# A nanobody interface on a cyanobacterial HNH domain protein

The target is an HNH domain-containing protein from Cyanophyceae.

Target sequence: MATACFGECPLCGRSLKLTFHHLIPKKLHRRTRFKKAYSKAELNQGVWICRLCHDGIHDHYDEMALAKHFPTLESIKTDPKIQRHAEWVAKQKVRC

Starting nanobody, numbered sequentially along the chain: QVQLVESGGGLVQVGGSLRLSCVVSGSIFGPIRLGWYRQAPGKRREMVADIVGRGFPDYAGSVKGRFTISRDNAKKTSYLQMNNVKPEDTGVYYCRLDNYGSYWGQGTQVTVSS

Folding the sequences together gives this model.
């Protein structure tokens, strides 16, 4: 909540308020497997995306799937399900 | 800027072993996916193996049990250990790195002969 970002969403292309998506979902950071697989700096990395794209990612995939299969912006951007959702989002009006 | 340089390709006998290396240079931020892809003549480039973080490897079905992907973060290097190679493993092997974008190496030829 203390952080807000405005800019172009890398998924849908709209310019609006962005939200932060942890590439490795924060819920998993305490798990031993993830502490061994990543540094703290890597776990804290994320991307700024609009709310509708952010919600869409979590609607399509659970946290473990996101961590295992979509740990990078590139993997999110190239997923056909996310691409289809982002194309729909791109047609939506920007709300202030 | 991220650059990838593959090495270790060459001629190998059926049933033999070969180890490919991919050295990564440049600034790397955030979680990455390091992978190996291959392309045989007349075919599309296909995923062979990749690894997310230091503990999440994945393999194409055709190489599972024969190939092992690993990475050495201190040396910024990815390895593909190819064991029990078959003629269908012949092709150009490419290293790939994903983070906020994607990057490819130049490729290294692997030729499996009888």
């Amino acid at each position: 909540m203390a952080t807000a970002c405005f800019g172009e969403c890398p998924l849908c292309g709209r310019s609006l308020k962005l939200t932060f998506h942890h590439l490795i979902p924060k819920k998993l950071h305490r798990r031993t497997r993830f502490k061994k697989a990543y540094s703290k700096a890597e776990l804290n990395q994320g991307v700024w995306i609009c709310r509708l794209c952010h919600d869409g990612i979590h609607d399509h995939y659970d946290e473990m799937a996101l961590a295992k299969h979509f740990p990078t912006l590139e993997s999110i951007k190239t997923d056909p399900k996310i691409q289809r959702h982002a194309e729909w989002v791109a047609k939506q009006k920007v709300r202030c | 800027q991220v650059q990838l340089v593959e090495s270790g390709g060459g001629l190998v006998q059926v049933g033999g072993s070969l180890r490919l290396s991919c050295v990564v240079s440049g600034s790397i931020f955030g979680p990455i996916r390091l992978g190996w892809y291959r392309q045989a003549p007349g075919k599309r480039r296909e995923m062979v193996a990749d690894i997310v973080g230091r503990g999440f490897p994945d393999y194409a079905g055709s190489v599972k049990g024969r190939f092992t992907i690993s990475r050495d973060n201190a040396k910024k290097t990815s390895y593909l250990q190819m064991n029990n190679v078959k003629p269908e493993d012949t092709g150009v092997y490419y290293c790939r790195l994903d983070n906020y974008g994607s990057y490819w190496g130049q490729g290294t030829q692997v030729t499996v002969s009888s």

The structures and binding outcomes here are all computed predictions, with no experimental measurements behind them.

## CDR1 and CDR2 around target Pro71, Tyr38 and Gln45

The first design combines R33I in CDR1 with P57T and D58S in CDR2, and predicted binding is improved. Binder Arg33 hydrogen-bonds to the backbone of target His69, whereas Ile33 rests against target Pro71 and Thr72, a loop surface that plausibly suits a branched hydrocarbon. Binder positions 57 and 58 make no lasting contact before or after. Binder Arg54 meanwhile loses its hydrogen bonding to target Ala37 and its contact with Tyr38. This comparison cannot separate the swaps, and all three become part of the parent sequence.

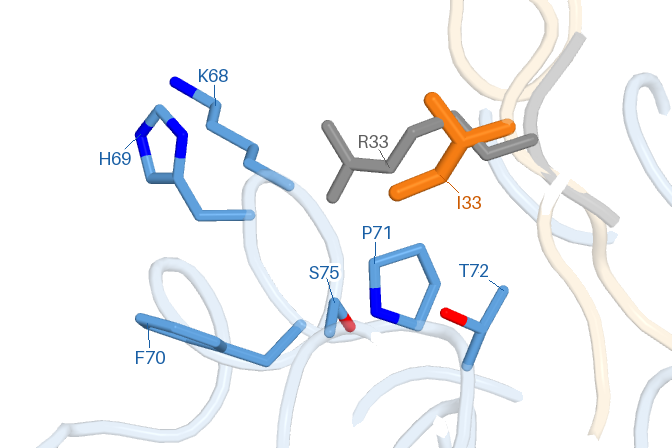
R33I near target His69, Pro71 and Thr72, with the old side chain gray, the new one orange and target residues blue. These views use one predicted model apiece and draw its polar contacts as dashes; the text counts only contacts that most of the models share.

With G53K in CDR2, the next design ranks far worse. Binder Gly53 only grazes target Tyr38, and the lysine variant has no reliable modelled placement. The contacts do not explain the loss, and the parent sequence stands.

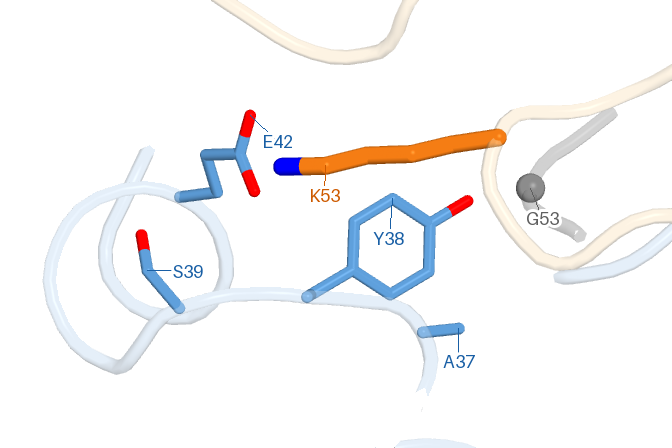
G53K laid onto the parent's pose, near target Ala37, Tyr38 and Glu42.

G30N, in CDR1, sharply reduces predicted binding and is dropped. Binder Gly30 brushes target Glu42 and Gln45, while the position of Asn30 is uncertain. The loop may need glycine's small size or backbone freedom.

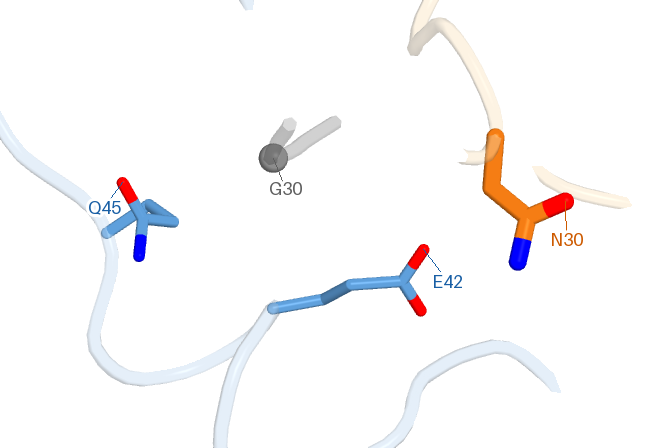
G30N overlaid on the parent's pose, beside target Glu42 and Gln45.

The CDR2 swap G53P is far inferior by the score. Glycine's light touch on target Tyr38 gives way to a complex that cannot be modelled with confidence. Proline may constrain the loop, but lysine also fares badly, so this version of CDR2 may simply depend on glycine, which stays.

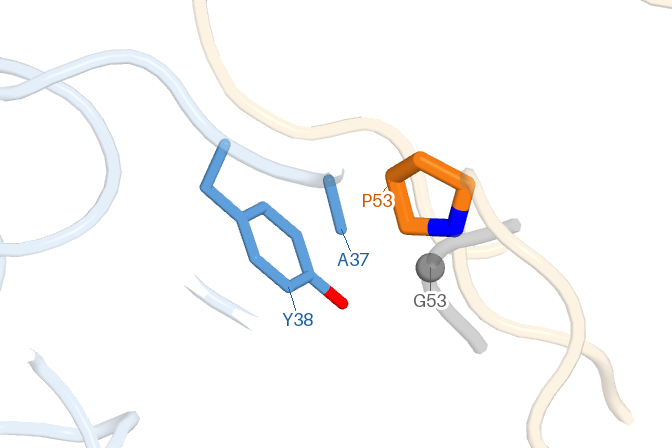
G53P beside target Ala37 and Tyr38.

## CDR2 against target Phe34 and Lys68

A design carrying F56G in CDR2 is predicted to bind much more weakly. Binder Phe56 lies against the target's helical residues Arg33, Phe34 and Lys68, which offer an aromatic ring and long hydrocarbon stems. Glycine has no side chain to cover them, and no dependable binding geometry emerges.

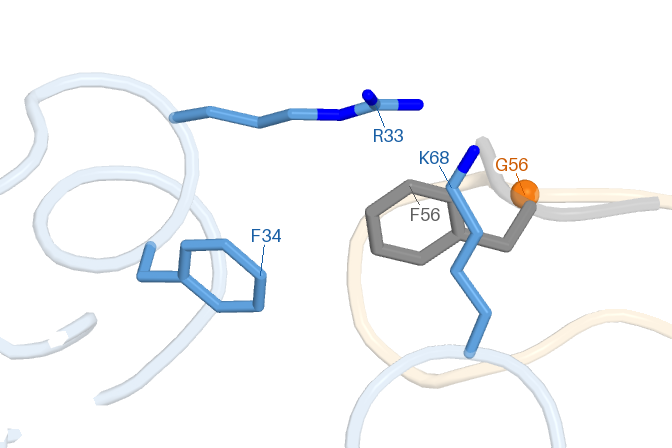
F56G laid onto the parent's pose, with target Arg33, Phe34 and Lys68.

F56L, at the same position, also ranks far worse. Leucine is hydrophobic, yet the model finds no convincing replacement for the ring's contacts. The site appears to need phenylalanine's size or flat shape, so the parent sequence keeps Phe56.

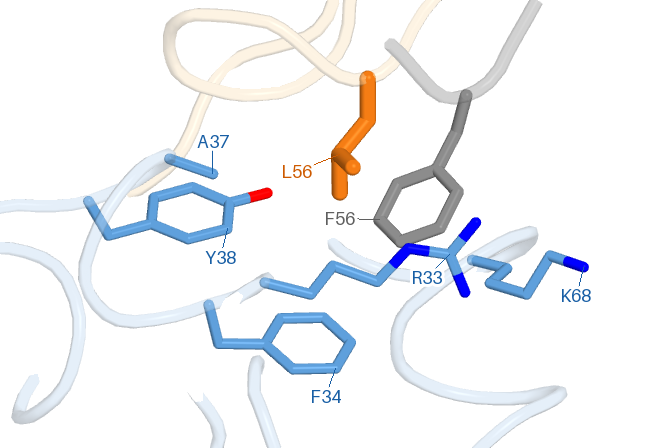
F56L among target Arg33, Phe34, Ala37 and Lys68.

## CDR1 against target Leu23 and Ile24

Making P31Q, I32T and I33L together in CDR1 greatly reduces predicted binding. Binder Pro31 nestles among target Leu23, Ile24, Tyr38, Gln45 and Pro71. Binder Ile32 skims target Thr72, and Ile33 covers target Pro71 and Thr72. The variant cannot be placed reliably and is discarded. A flexible, polar glutamine may suit the proline site poorly, but no single swap can be blamed.

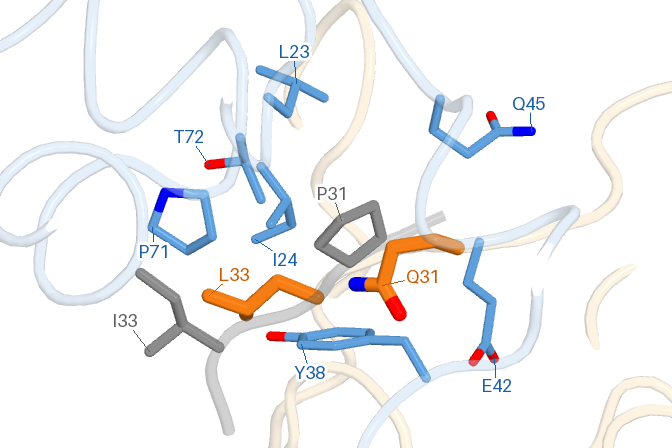
P31Q and I33L with target Leu23, Ile24, Tyr38, Pro71 and Thr72.

P31S alone is far inferior by the score and is not kept. Its contacts are uncertain, but serine offers less nonpolar surface than proline and leaves the backbone freer. Binder Pro31 probably both fills this largely hydrophobic site and steadies CDR1.

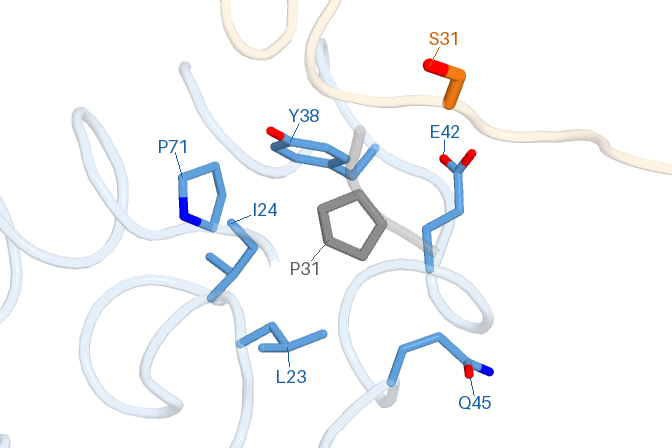
P31S overlaid on the parent's pose, among target Leu23, Ile24, Tyr38 and Gln45.

## The target's Phe34 helix and neighboring loops

G55L, in CDR2, gives a design predicted to bind more tightly. Binder Gly55 has no persistent contact, while Leu55 reaches target Arg33, Phe34 and Ala37. Binder Phe56 gives up its contact with target Arg33, but the added nonpolar cover on the helix seems to outweigh that. Leu55 joins the parent sequence.

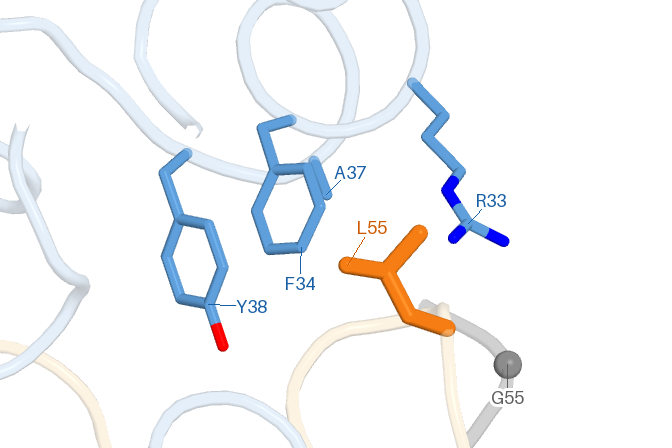
G55L beside target Arg33, Phe34 and Ala37.

The next design pairs I32Y and I33L in CDR1 with R54K in CDR2, and ranks far worse. In the parent sequence, Ile32 and Ile33 face the target's Pro71–Thr72 stretch, and Arg54 now hydrogen-bonds to the backbone of target Lys36. With no trustworthy model of the variant, tyrosine's bulk, leucine's different branching and the loss of arginine all remain possible causes. None of the swaps is retained.

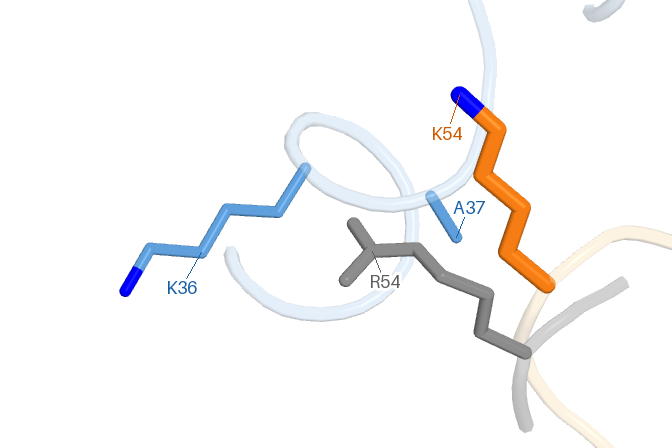
R54K near target Lys36 and Ala37.

F56L is tried again with Leu55 beside it, and predicted binding is strongly reduced. Binder Phe56 now contacts target Phe34, Met64 and Lys68, whereas the leucine variant has no well-defined bound position. The apparent preference for a ring holds in both versions of CDR2, and Phe56 stays.

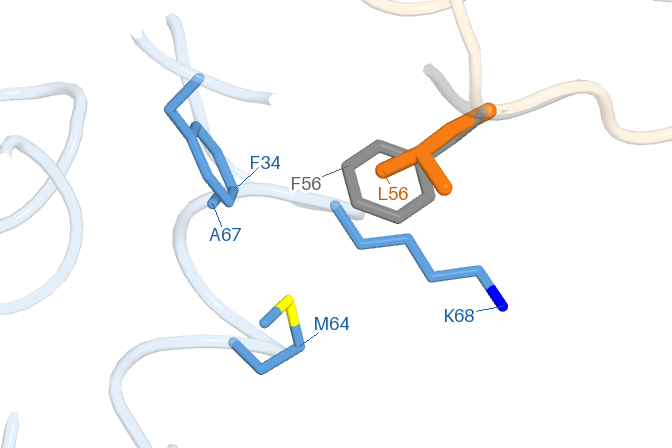
F56L laid onto the parent's pose, with target Phe34, Met64, Ala67 and Lys68.

Combining G30N and P31F in CDR1 with F56E in CDR2 gives a design far inferior by the score. It alters the glycine near target Glu42, enlarges the residue facing target Leu23 and Ile24, and replaces the ring against target Phe34 and Met64 with a charge. Any of these could be costly, and the model is too uncertain to distinguish them. The parent sequence is unchanged.

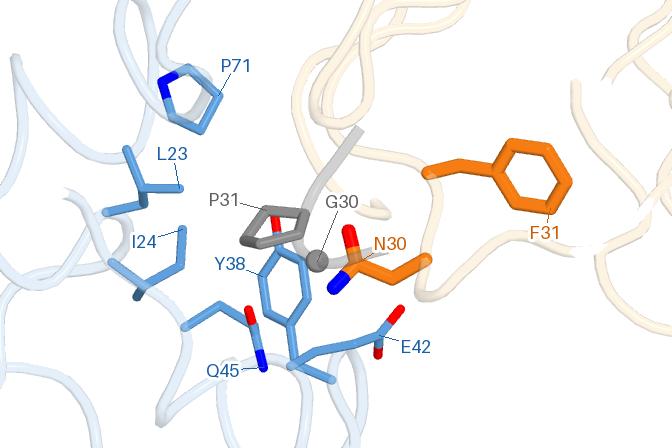
P31F and G30N overlaid on the parent's pose, near target Leu23, Ile24, Glu42 and Gln45.

I33R restores the starting CDR1 residue and ranks worse. Binder Arg33 regains its hydrogen bond to the backbone of target His69, but isoleucine's contacts with target Pro71 and Thr72 disappear, and binder Pro31 also loses touch with Pro71. This isolates position 33 and suggests that close nonpolar contact is worth more here than the hydrogen bond. Ile33 is kept.

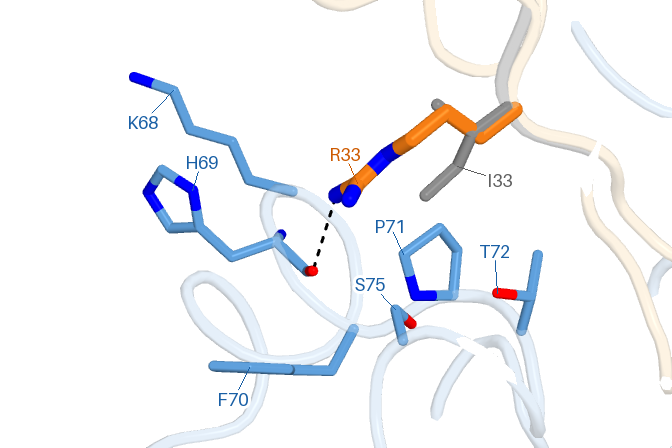
I33R near target His69, Pro71 and Thr72.

## Around the target's acidic residues, Glu74 and Glu42

With D98L in CDR3, the nanobody is predicted to bind far more weakly, so the swap is dropped. Binder Asp98 sits against target Glu74, and Leu98 cannot be located with confidence. Contact between like charges does not explain this preference; aspartate may instead help shape CDR3.

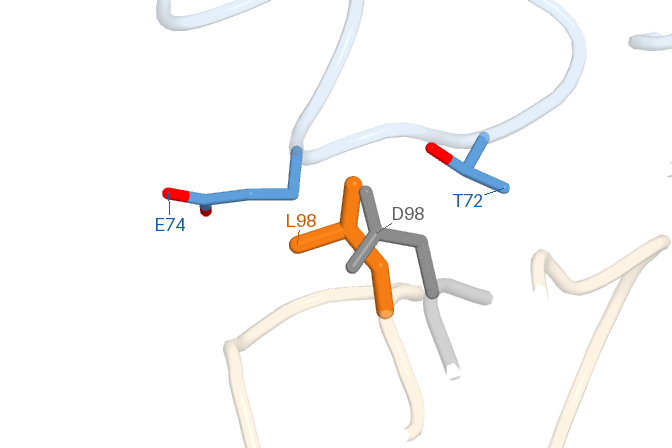
D98L beside target Thr72 and Glu74.

G53K returns in CDR2, now with Leu55 present, and predicted binding is greatly improved. Where glycine hardly reaches target Tyr38, binder Lys53 lies along target Ala37 and Tyr38, hydrogen-bonds to the Ala37 backbone and forms a salt bridge with Glu42. Lysine's hydrocarbon stem and charged tip seem well matched to a nonpolar patch beside an acid. Binder Arg54 loses its hydrogen bond to target Lys36.

This design differs from the earlier G53K design only by G55L, so the benefit of Lys53 depends on position 55. Leu55 may anchor the loop where lysine can reach its partners. Lys53 enters the parent sequence.

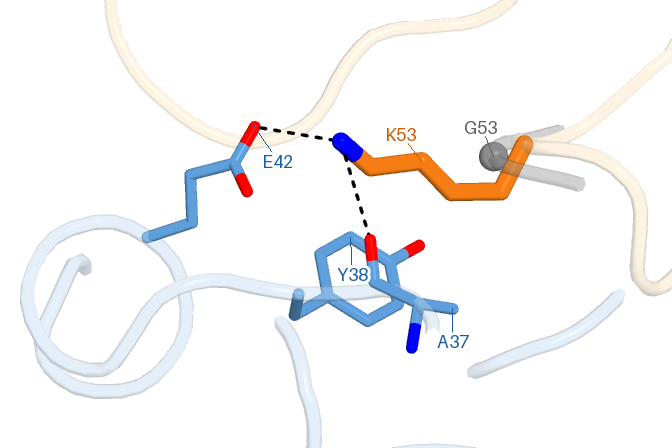
G53K with target Ala37, Tyr38 and Glu42.

## Nonpolar contacts at target Leu73 and Pro71

The CDR3 swaps Y100H, G101P and S102P together rank far worse and are set aside. Binder Tyr100 rests on target Leu23, Val47 and Leu73 while hydrogen-bonding to Gln45 and the Gly46 backbone. Binder Ser102 contacts target Glu74, which Gly101 only brushes. The variant yields no credible complex. Histidine's shorter reach or the stiffness of consecutive prolines could be responsible, but neither is tested alone.

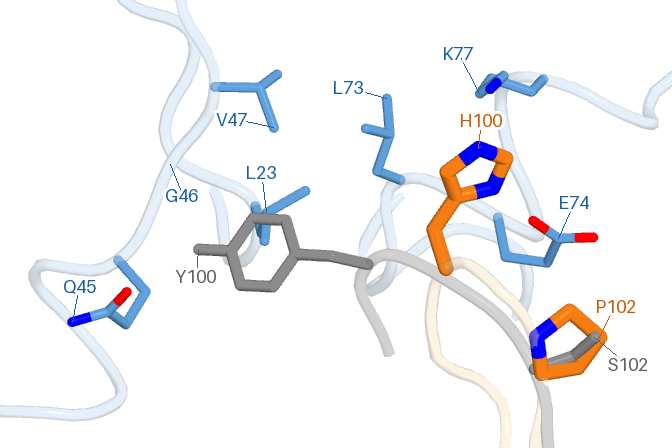
Y100H and S102P laid onto the parent's pose, near target Leu23, Val47, Leu73 and Glu74.

V52I, in CDR2, is inferior by the score. Binder Val52 and Ile52 both lean on target Pro71, so the contacts do not account for the difference. The extra carbon may crowd a snug site, and valine remains.

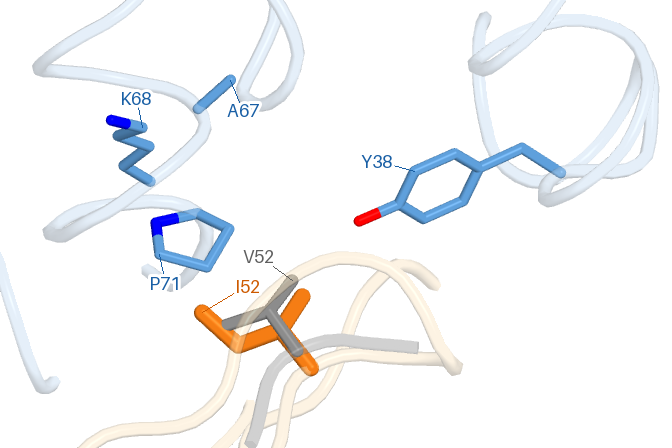
V52I among target Tyr38, Ala67, Lys68 and Pro71.

## The whole interface

The best design carries R33I, G53K, G55L, P57T and D58S. It ranks far better than the starting nanobody, and its interface is modelled with confidence.

Final sequence: QVQLVESGGGLVQVGGSLRLSCVVSGSIFGPIILGWYRQAPGKRREMVADIVKRLFTSYAGSVKGRFTISRDNAKKTSYLQMNNVKPEDTGVYYCRLDNYGSYWGQGTQVTVSS

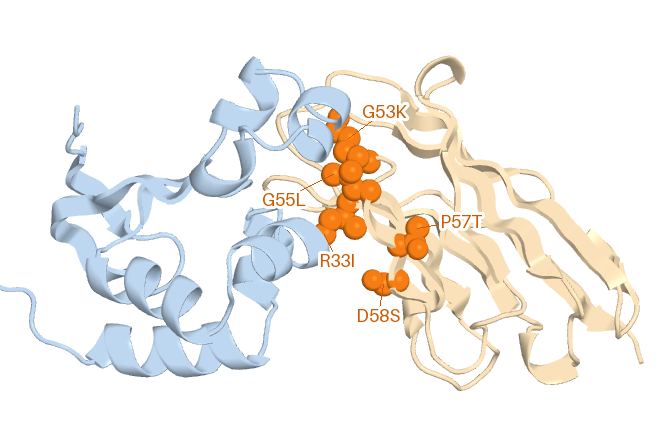
The final complex, with the target pale blue, the binder pale orange and side chains that differ from the start as orange spheres.

The predictions favor closely fitted nonpolar side chains around target Pro71: binder Pro31, which also reaches target Leu23, Ile24 and Tyr38, together with binder Ile33 and Val52. Against the target's helices, they favor an aliphatic Leu55 and an aromatic Phe56. With Leu55 in place, they also favor the long, positively charged Lys53, which pairs with target Glu42.

In CDR3, the favored model keeps Tyr100 for both nonpolar contact and hydrogen bonding. Binder Arg96 forms a salt bridge with target Glu74, binder Asp98 and Ser102 touch the same residue, and binder Asn99 pairs its backbone with that of target Leu73 and Glu74. Of these binder positions, only 98 is tested alone. Binder Thr57 and Ser58 are carried along without evidence of a separate benefit.

The predictions argue against serine at binder position 31, arginine at 33, extra bulk at 52, proline at 53 and loss of the ring at 56. They also favor keeping binder Gly30 and Asp98, which appear to matter more than their modest contacts suggest.